# Designing a minibinder against a Bacteroidota protein-tyrosine-phosphatase

Target protein-tyrosine-phosphatase: MKVLFVCLGNICRSPLAEAIFKEKLRQRGLAKNYVADSCGTSNYNLGDDPDPRTIRSARKNDIPIQHIARQLRDADFEEFDLILAMDANNLRNIQSRTRPEGRSKVKLMRSYDPSGEGDVPDPYYGNEKDFDEVFEILERSVENLIEQLTKTRAKS

Starting binder: MSEAERKAEEILEMFLKMARKVYEVEAKEARKRGHVDADAVKRELESGYEHHIAAVRKFTAPEYHAESERRLKEALEKYLEKVEELRRELGQ

Computed backbone of the complex, before any changes:
């Protein structure tokens, strides 16, 4: 199964979501069953590593992270089975590029958050506390996502 | 410089960095292809501008808003003009 995480700039939220997803699957022995990537709706940070504060947040939680920022491509809609937008603006941008029949694979990341739906807030202009909040939201949302994905496969 | 004034300067610098990256990437590709979708590039710059306006309003004290927003608008207009110059350079 192929999962794509999408935010605006692909340096703070979506690369962290990708890294958390990969690490949780590795810990469950399921890494070979999934492909994950991340991208941005904009070209603002093309070619950049994740934000240093994102890297610190991942490192603080023992999550390996390595990514080079890229923009969403039309080919992504064919390649990925599930596309997860970090916020409503990301979702609208992705949907404006998607044919109607492809929109069912595009969902909000926090539709998987057991603590409540909404946006993953953009921490870019904020401080360390904002990056910690983003980590907590993504960690629990990704955990629940994986439980749903693996529960479906286990019912065979 | 106060923390709020420092944040206002940081937001402007963030916008300038983003606008430069957007323009440089698009101009390089446009010159390679011989064609630019100028309206699409302008929309990208305007969208980034709106994000930075919102950041000024959220993270800086109100007494800095008018000057910061003016500086952001001025920077936006300079990059919109660069996109028009690129379009003319390519004969469009």
């Amino acid at each position: 199964m192929k999962v794509l995480f999408v935010c605006l700039g692909n340096i703070c939220r979506s690369p962290l979501a990708e890294a958390i997803f990969k690490e949780k699957l590795r810990q469950r022995g399921l890494a070979k069953n999934y492909v994950a990537d991340s991208c941005g709706t904009s070209n603002y940070n093309l070619g950049d590593d994740p934000d240093p504060r994102t890297i610190r947040s991942a490192r603080k939680n023992d999550i390996p992270i390595q990514h080079i920022a890229r923009q969403l491509r039309d080919a992504d809609f064919e390649e990925f089975d599930l596309i997860l937008a970090m916020d409503a603006n990301n979702l609208r941008n992705i949907q404006s590029r998607t044919r109607p029949e492809g929109r069912s694979k595009v969902k909000l990341m926090r539709s998987y958050d057991p603590s409540g739906e909404g946006d993953v807030p953009d921490p870019y202009y904020g401080n360390e506390k904002d990056f910690d909040e983003v980590f907590e939201i993504l960690e629990r949302s990704v955990e629940n996502l994986i439980e749903q994905l693996t529960k479906t496969r286990a019912k065979s | 410089m106060s923390e709020a004034e420092r944040k206002a300067e940081e937001i402007l610098e963030m916008f300038l960095k983003m606008a430069r990256k957007v323009y440089e990437v698009e101009a390089k590709e446009a010159r390679k292809r011989g064609h630019v979708d100028a309206d699409a590039v302008k929309r990208e710059l305007e969208s980034g501008y709106e994000h930075h306006i919102a950041a000024v309003r959220k993270f800086t004290a109100p007494e800095y808003h008018a000057e910061s927003e003016r500086r952001l608008k001025e920077a936006l207009e300079k990059y919109l003009e660069k996109v028009e110059e690129l379009r003319r350079e390519l004969g469009q």

All structures and binding changes here are computed predictions, not measurements.

## Round 1

Problem: Does I11M+A55E+F59L at least match the starting design, our first incumbent, in predicted binding?

Solution: No, it falls short, with no reliable pose. In the incumbent, binder Ala55 and Phe59 pack against target Tyr125, which Ile11 grazes. Adding a charge and removing an aromatic partner may make this pocket less welcoming to the tyrosine.

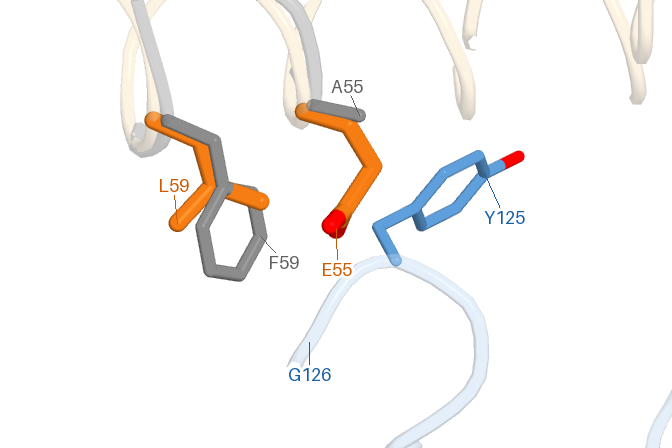
A55E and F59L overlaid on the earlier pose near target Tyr125 and Gly126, with old side chains gray, new ones orange and target residues blue. Throughout, dashed lines are the polar contacts of just the one model drawn; only those that persist from model to model count as bonds in the text.

## Round 2

Problem: After K21F+A55R+F59Y, does predicted binding go down?

Solution: Yes, steeply, and the pose is uncertain. Phenylalanine cannot reproduce binder Lys21's salt bridge to target Asp48 or its hydrogen bond to the Leu46 backbone. On helix 2, Arg55 may also crowd target Tyr125.

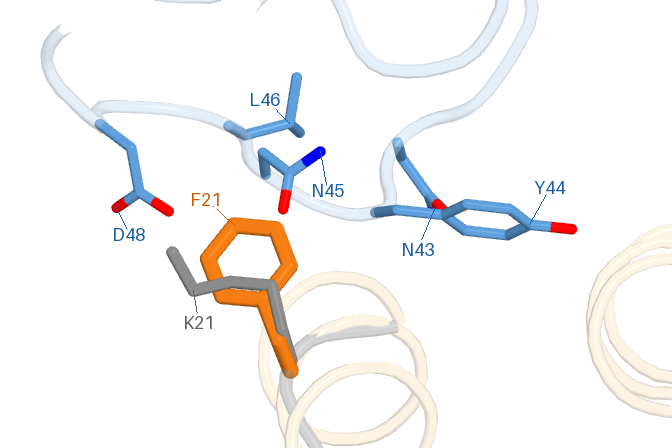
K21F overlaid on the earlier pose near target Leu46 and Asp48.

## Round 3

Problem: Is modelled binding lower or higher after K7W+K21R+G48A?

Solution: Much lower, with no dependable pose. The incumbent's Lys7 hydrogen-bonds to the backbone of target Tyr125, and its Gly48 backbone to target Tyr44. Arginine preserves the charge at binder position 21, so losing the flexible Lys7 is one suspect.

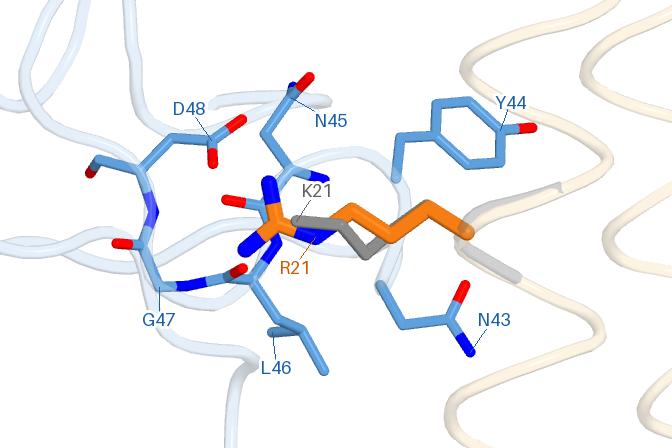
K21R overlaid on the earlier pose near target Leu46 and Asp48.

## Round 4

Problem: Is there any predicted benefit from M18L+K21P+E44R?

Solution: None; it is a serious liability, and the binder cannot be placed with confidence. Binder Met18 and Glu44 both contact target Tyr44 in the incumbent, with Glu44 also touching Ser42 and Asn43. Charge reversal may disturb that fit, and proline probably distorts helix 1.

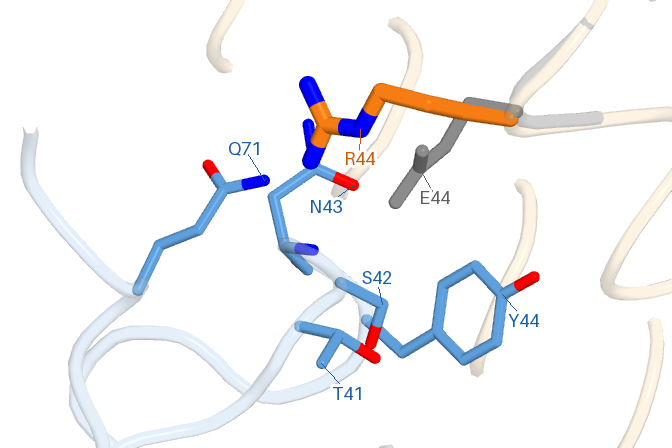
E44R overlaid on the earlier pose near target Ser42, Asn43 and Tyr44.

## Round 5

Problem: Is K21G+H51K+F59K a gain or a loss for predicted binding?

Solution: Seemingly a large loss, without a trustworthy pose. Glycine removes binder Lys21's polar contacts. The new lysines replace rings that rest on target Leu8 and Tyr125, bringing charge to surfaces that may prefer less polar partners.

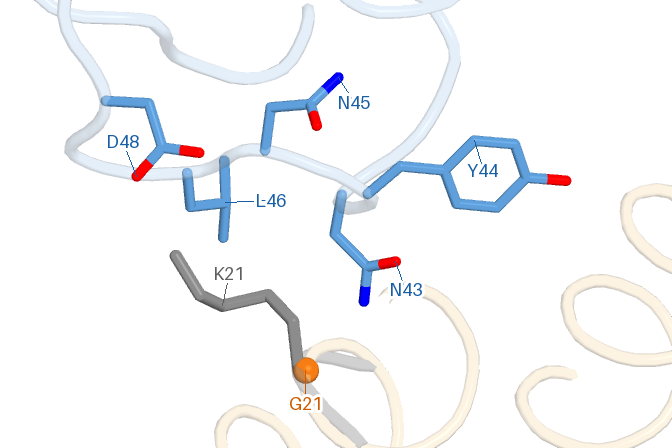
K21G overlaid on the earlier pose near target Leu46 and Asp48.

## Round 6

Problem: Does V25L+E44Q+H52N reach the incumbent's level of predicted binding?

Solution: Yes, it roughly matches it, but the incumbent stays. The pose shifts: binder Gln44 hydrogen-bonds to target Ser42 and Gln71, position 25 moves from Leu46 to Asn43, and Asn52 retains the hydrogen bond to Tyr125. Helix 1 gains packing on target Tyr125 while Lys21 loses its polar contacts, changes that may cancel.

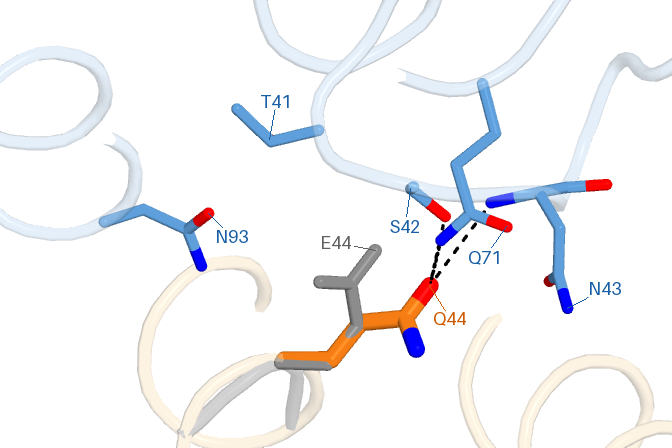
E44Q near target Ser42 and Gln71, with the old binder overlaid on the new pose.

## Round 7

Problem: Does M18F+E26A+F59I bring predicted binding down?

Solution: Yes, and no clear pose emerges. Alanine cannot make binder Glu26's hydrogen bond to target Asn43. A rigid phenylalanine may also fit target Tyr44 less easily than Met18, while Ile59 removes a ring from beside Tyr125.

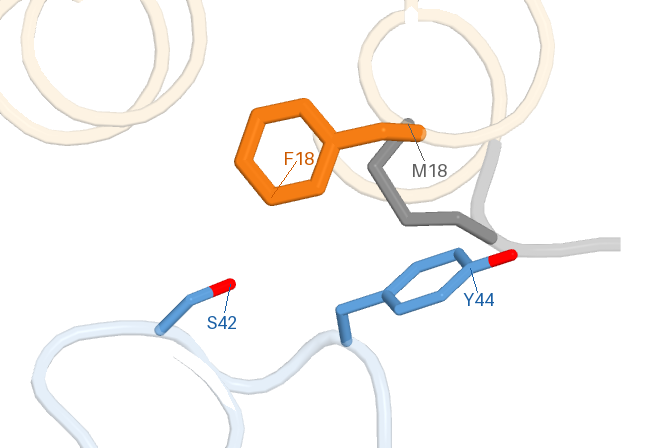
M18F near target Ser42 and Tyr44.

## Round 8

Problem: Is computed binding lower or higher with M14I+E26H+H52L?

Solution: Lower, with the placement in doubt. Binder Met14 covers target Tyr124 and Tyr125, which the shorter isoleucine may struggle to span. Leucine cannot supply binder His52's hydrogen bond to Tyr125, and the Glu26 bond to target Asn43 is also at risk.

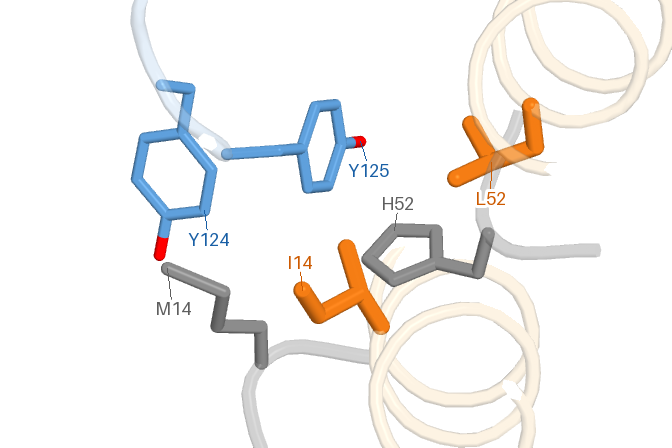
M14I and H52L near target Tyr124 and Tyr125.

## Round 9

Problem: Does E44D+G48L+F59H offer any predicted benefit?

Solution: Yes, a large one, and this becomes the incumbent. The pose shifts. Where binder Glu44 lay along the target's Ser42–Tyr44 loop, Asp44 hydrogen-bonds to Asn93 and forms a salt bridge with Arg97. Binder Leu48 trades glycine's backbone bond for hydrophobic packing on target Leu8, and His59 keeps a ring against Tyr125.

On helix 1, Glu10 and Ile11 now pack on target Tyr125 and Met14 on Tyr44, while Lys21 loses its bonds to Leu46 and Asp48. Round 6 shows those same changes without a gain, so the new helix 2 contacts plausibly matter more, though no substitution is isolated.

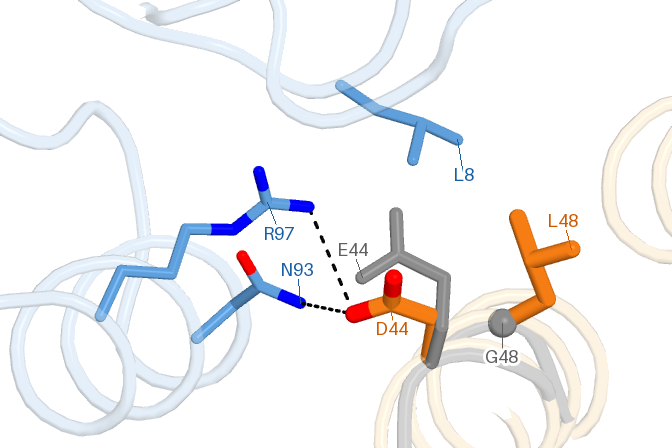
E44D and G48L near target Leu8, Asn93 and Arg97, with the old binder overlaid on the new pose.

## Round 10

Problem: Would you call E10Y+K21Y+H51Y a predicted gain or loss?

Solution: Seemingly a loss. Binder Tyr51 exchanges histidine's hydrogen bond to target Asp122 for bonds to Asp87 and Asn90, while Tyr10 and Tyr21 maintain packing. However, binder Met14 and Lys17 leave target Tyr44, and Met18 leaves Leu8. The larger rings may loosen helix 1's fit.

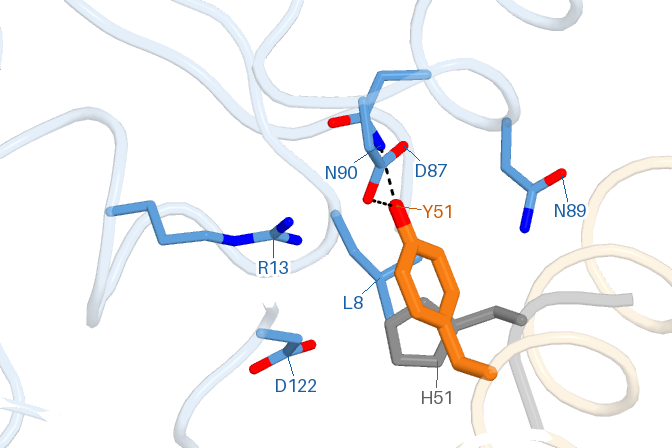
H51Y near target Asp87, Asn90 and Asp122.

## Round 11

Problem: Can K7R+E10L+H59I equal the incumbent's predicted binding?

Solution: No, it falls far short. Binder Leu10 and Ile59 still touch target Tyr125, but Arg7 loses Lys7's packing and backbone hydrogen bond there, so positive charge alone seems insufficient. Despite new contacts elsewhere, binder Met14, Lys17 and Met18 lose the same packing as in round 10.

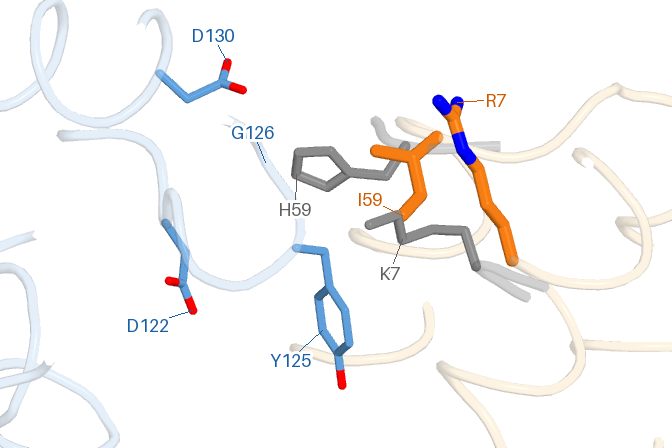
H59I and K7R near target Tyr125 and Gly126.

## Round 12

Problem: After E10K+I11M+A55S, does modelled binding drop?

Solution: Yes, sharply. Binder Met11 and Ser55 remain against target Tyr125, but Lys10 gives up Glu10's contact, and Lys7 loses its hydrogen bond. Repulsion between these two lysines on helix 1 is a possible cause.

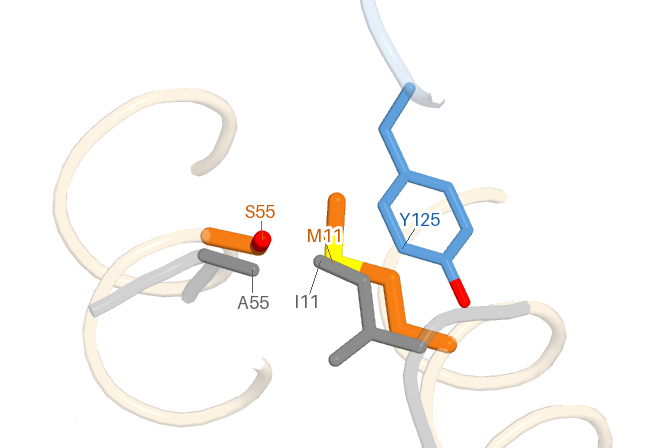
I11M and A55S near target Tyr125.

## Round 13

Problem: Does K7Y+K21V+H59L leave predicted binding lower or higher?

Solution: Far lower, and the pose is unresolved. The incumbent's Lys7 and His59 both contact target Tyr125, while its Lys21 lies against Tyr44. Valine may lack the reach for that role, so both tyrosines could lose support at once.

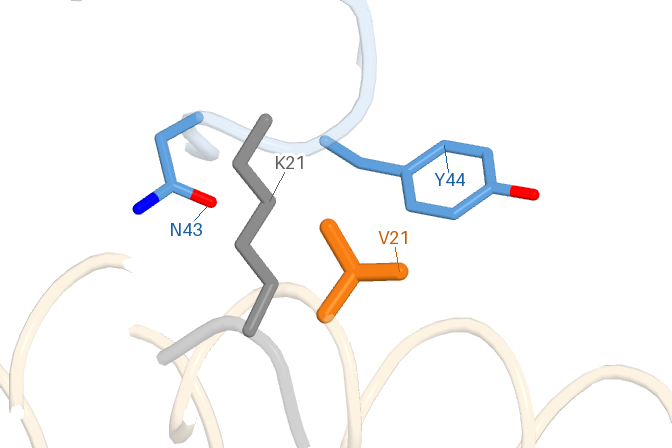
K21V near target Asn43 and Tyr44.

## Round 14

Problem: Is any binding benefit expected from I11F+K21R+E50L?

Solution: None; it is a major liability. Binder Arg21 adds a hydrogen bond to the target Tyr44 backbone, and Leu50 swaps a salt bridge with Arg92 for packing on Asn89. Binder Phe11 touches target Tyr125, but its bulk may explain why Lys7 loses its bond and Glu10 its packing there.

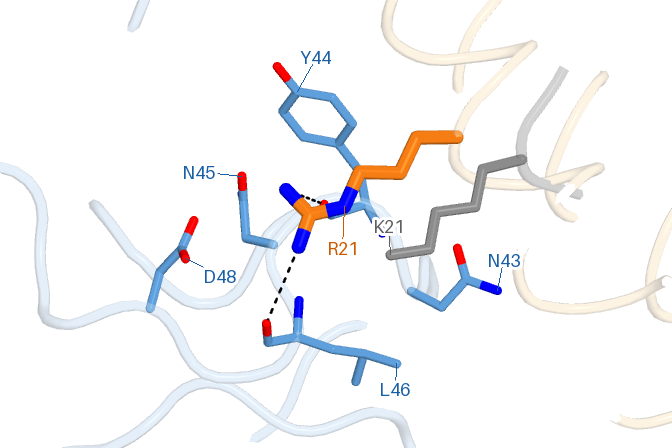
K21R near target Asn43 and Tyr44.

## Round 15

Problem: Is E10P+V22I+A55R predicted to be a gain or a loss?

Solution: Seemingly a heavy loss, with no convincing pose. Binder Val22 only brushes target Asn43, so suspicion falls on the two positions facing Tyr125. Proline probably disrupts helix 1, and arginine may overfill Ala55's space.

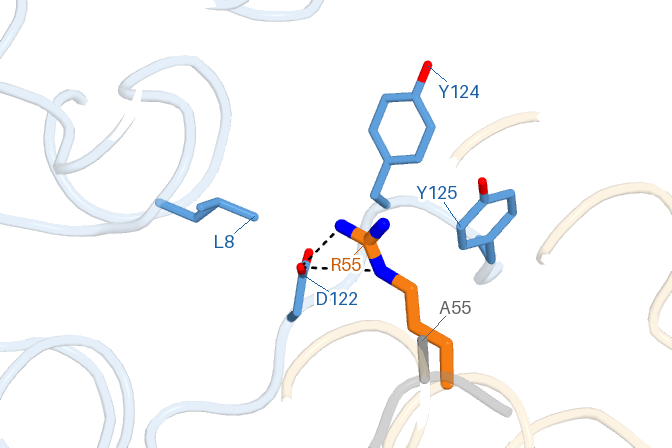
A55R near target Tyr124 and Tyr125.

## Round 16

Problem: Does E50A+L76F clear the bar of the incumbent's predicted binding?

Solution: Yes, it surpasses it and becomes the incumbent. Binder Ala50 gives up the salt bridge to target Arg92 and only grazes Asn89. Position 76, on helix 3, has no stable target contact before or after. The contacts do not explain the gain; alanine's helix preference or better internal packing by phenylalanine might.

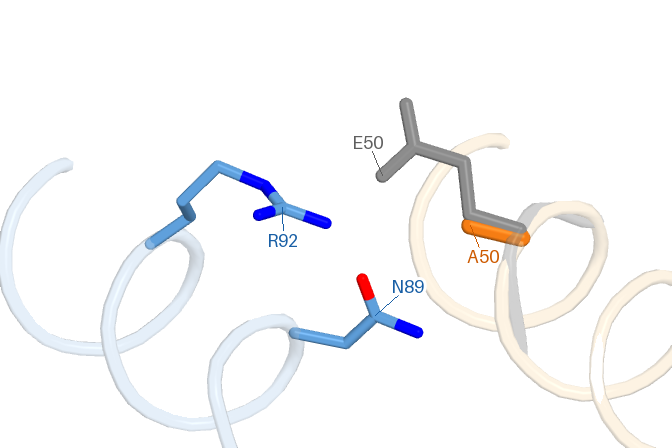
E50A near target Asn89 and Arg92.

## Round 17

Problem: Does predicted binding fall after S47G+A50G?

Solution: Yes, greatly. Binder position 47 loses its packing on target Asn93, while position 50 still skims Asn89. New contacts appear, including binder Lys58's salt bridge with target Asp130, but Lys7, Met14 and Met18 each lose packing. Two nearby glycines probably make helix 2 too flexible.

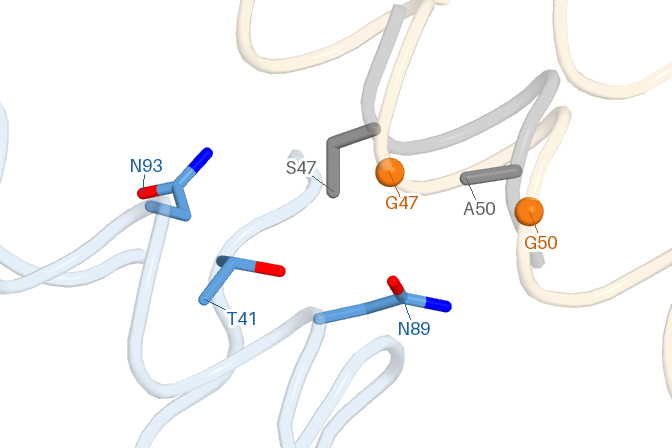
S47G and A50G near target Asn89 and Asn93.

## Round 18

Problem: Is modelled binding lower or higher after K21Q+V22A+L48Y?

Solution: Neither; it is essentially the same, and the incumbent stays. Binder Gln21 still packs on target Tyr44, its hydrogen bond moving from that residue's backbone to Asn43's. Binder Ala22 remains peripheral, and Tyr48 keeps target Leu8 while adding Ser42. The main roles appear preserved.

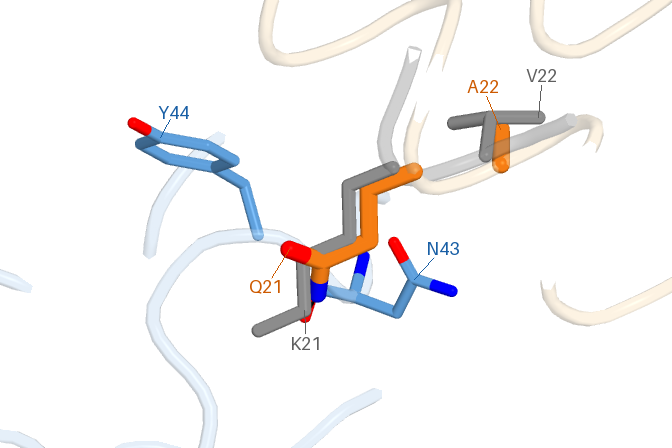
K21Q and V22A near target Asn43 and Tyr44.

## What this target wants

The best design carries E44D+G48L+F59H+E50A+L76F and is predicted to bind far better than the start, with a confidently modelled interface.

Final binder: MSEAERKAEEILEMFLKMARKVYEVEAKEARKRGHVDADAVKRDLESLYAHHIAAVRKHTAPEYHAESERRLKEAFEKYLEKVEELRRELGQ

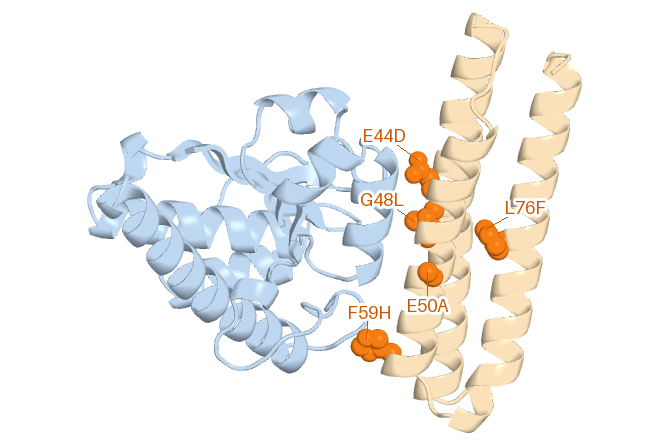
The final complex, with the target pale blue, the binder pale orange and side chains that differ from the start as orange spheres.

Because substitutions come in groups, advice on single positions is inferred. The predictions favor enclosing target Tyr125 with binder Lys7, Glu10, Ile11, Met14, a small Ala55 and a ring such as His59, plus a hydrogen-bonding side chain at 52. Target Tyr44 suits the long, flexible binder residues Met14, Lys17, Met18 and Lys21, with glutamine tolerated at 21.

Along helix 2, they favor binder Asp44 facing target Asn93 and Arg97, Ser47 against Asn93, leucine or tyrosine at 48 over Leu8, and His51 bonded to Asp122. Binder Ala50 and Phe76 help as a pair, for uncertain reasons.

They disfavor prolines or added glycines within the helices, replacing binder Lys7, and bulk or charge at 55. Extra contacts seem to be worth little when existing ones around the two target tyrosines are lost.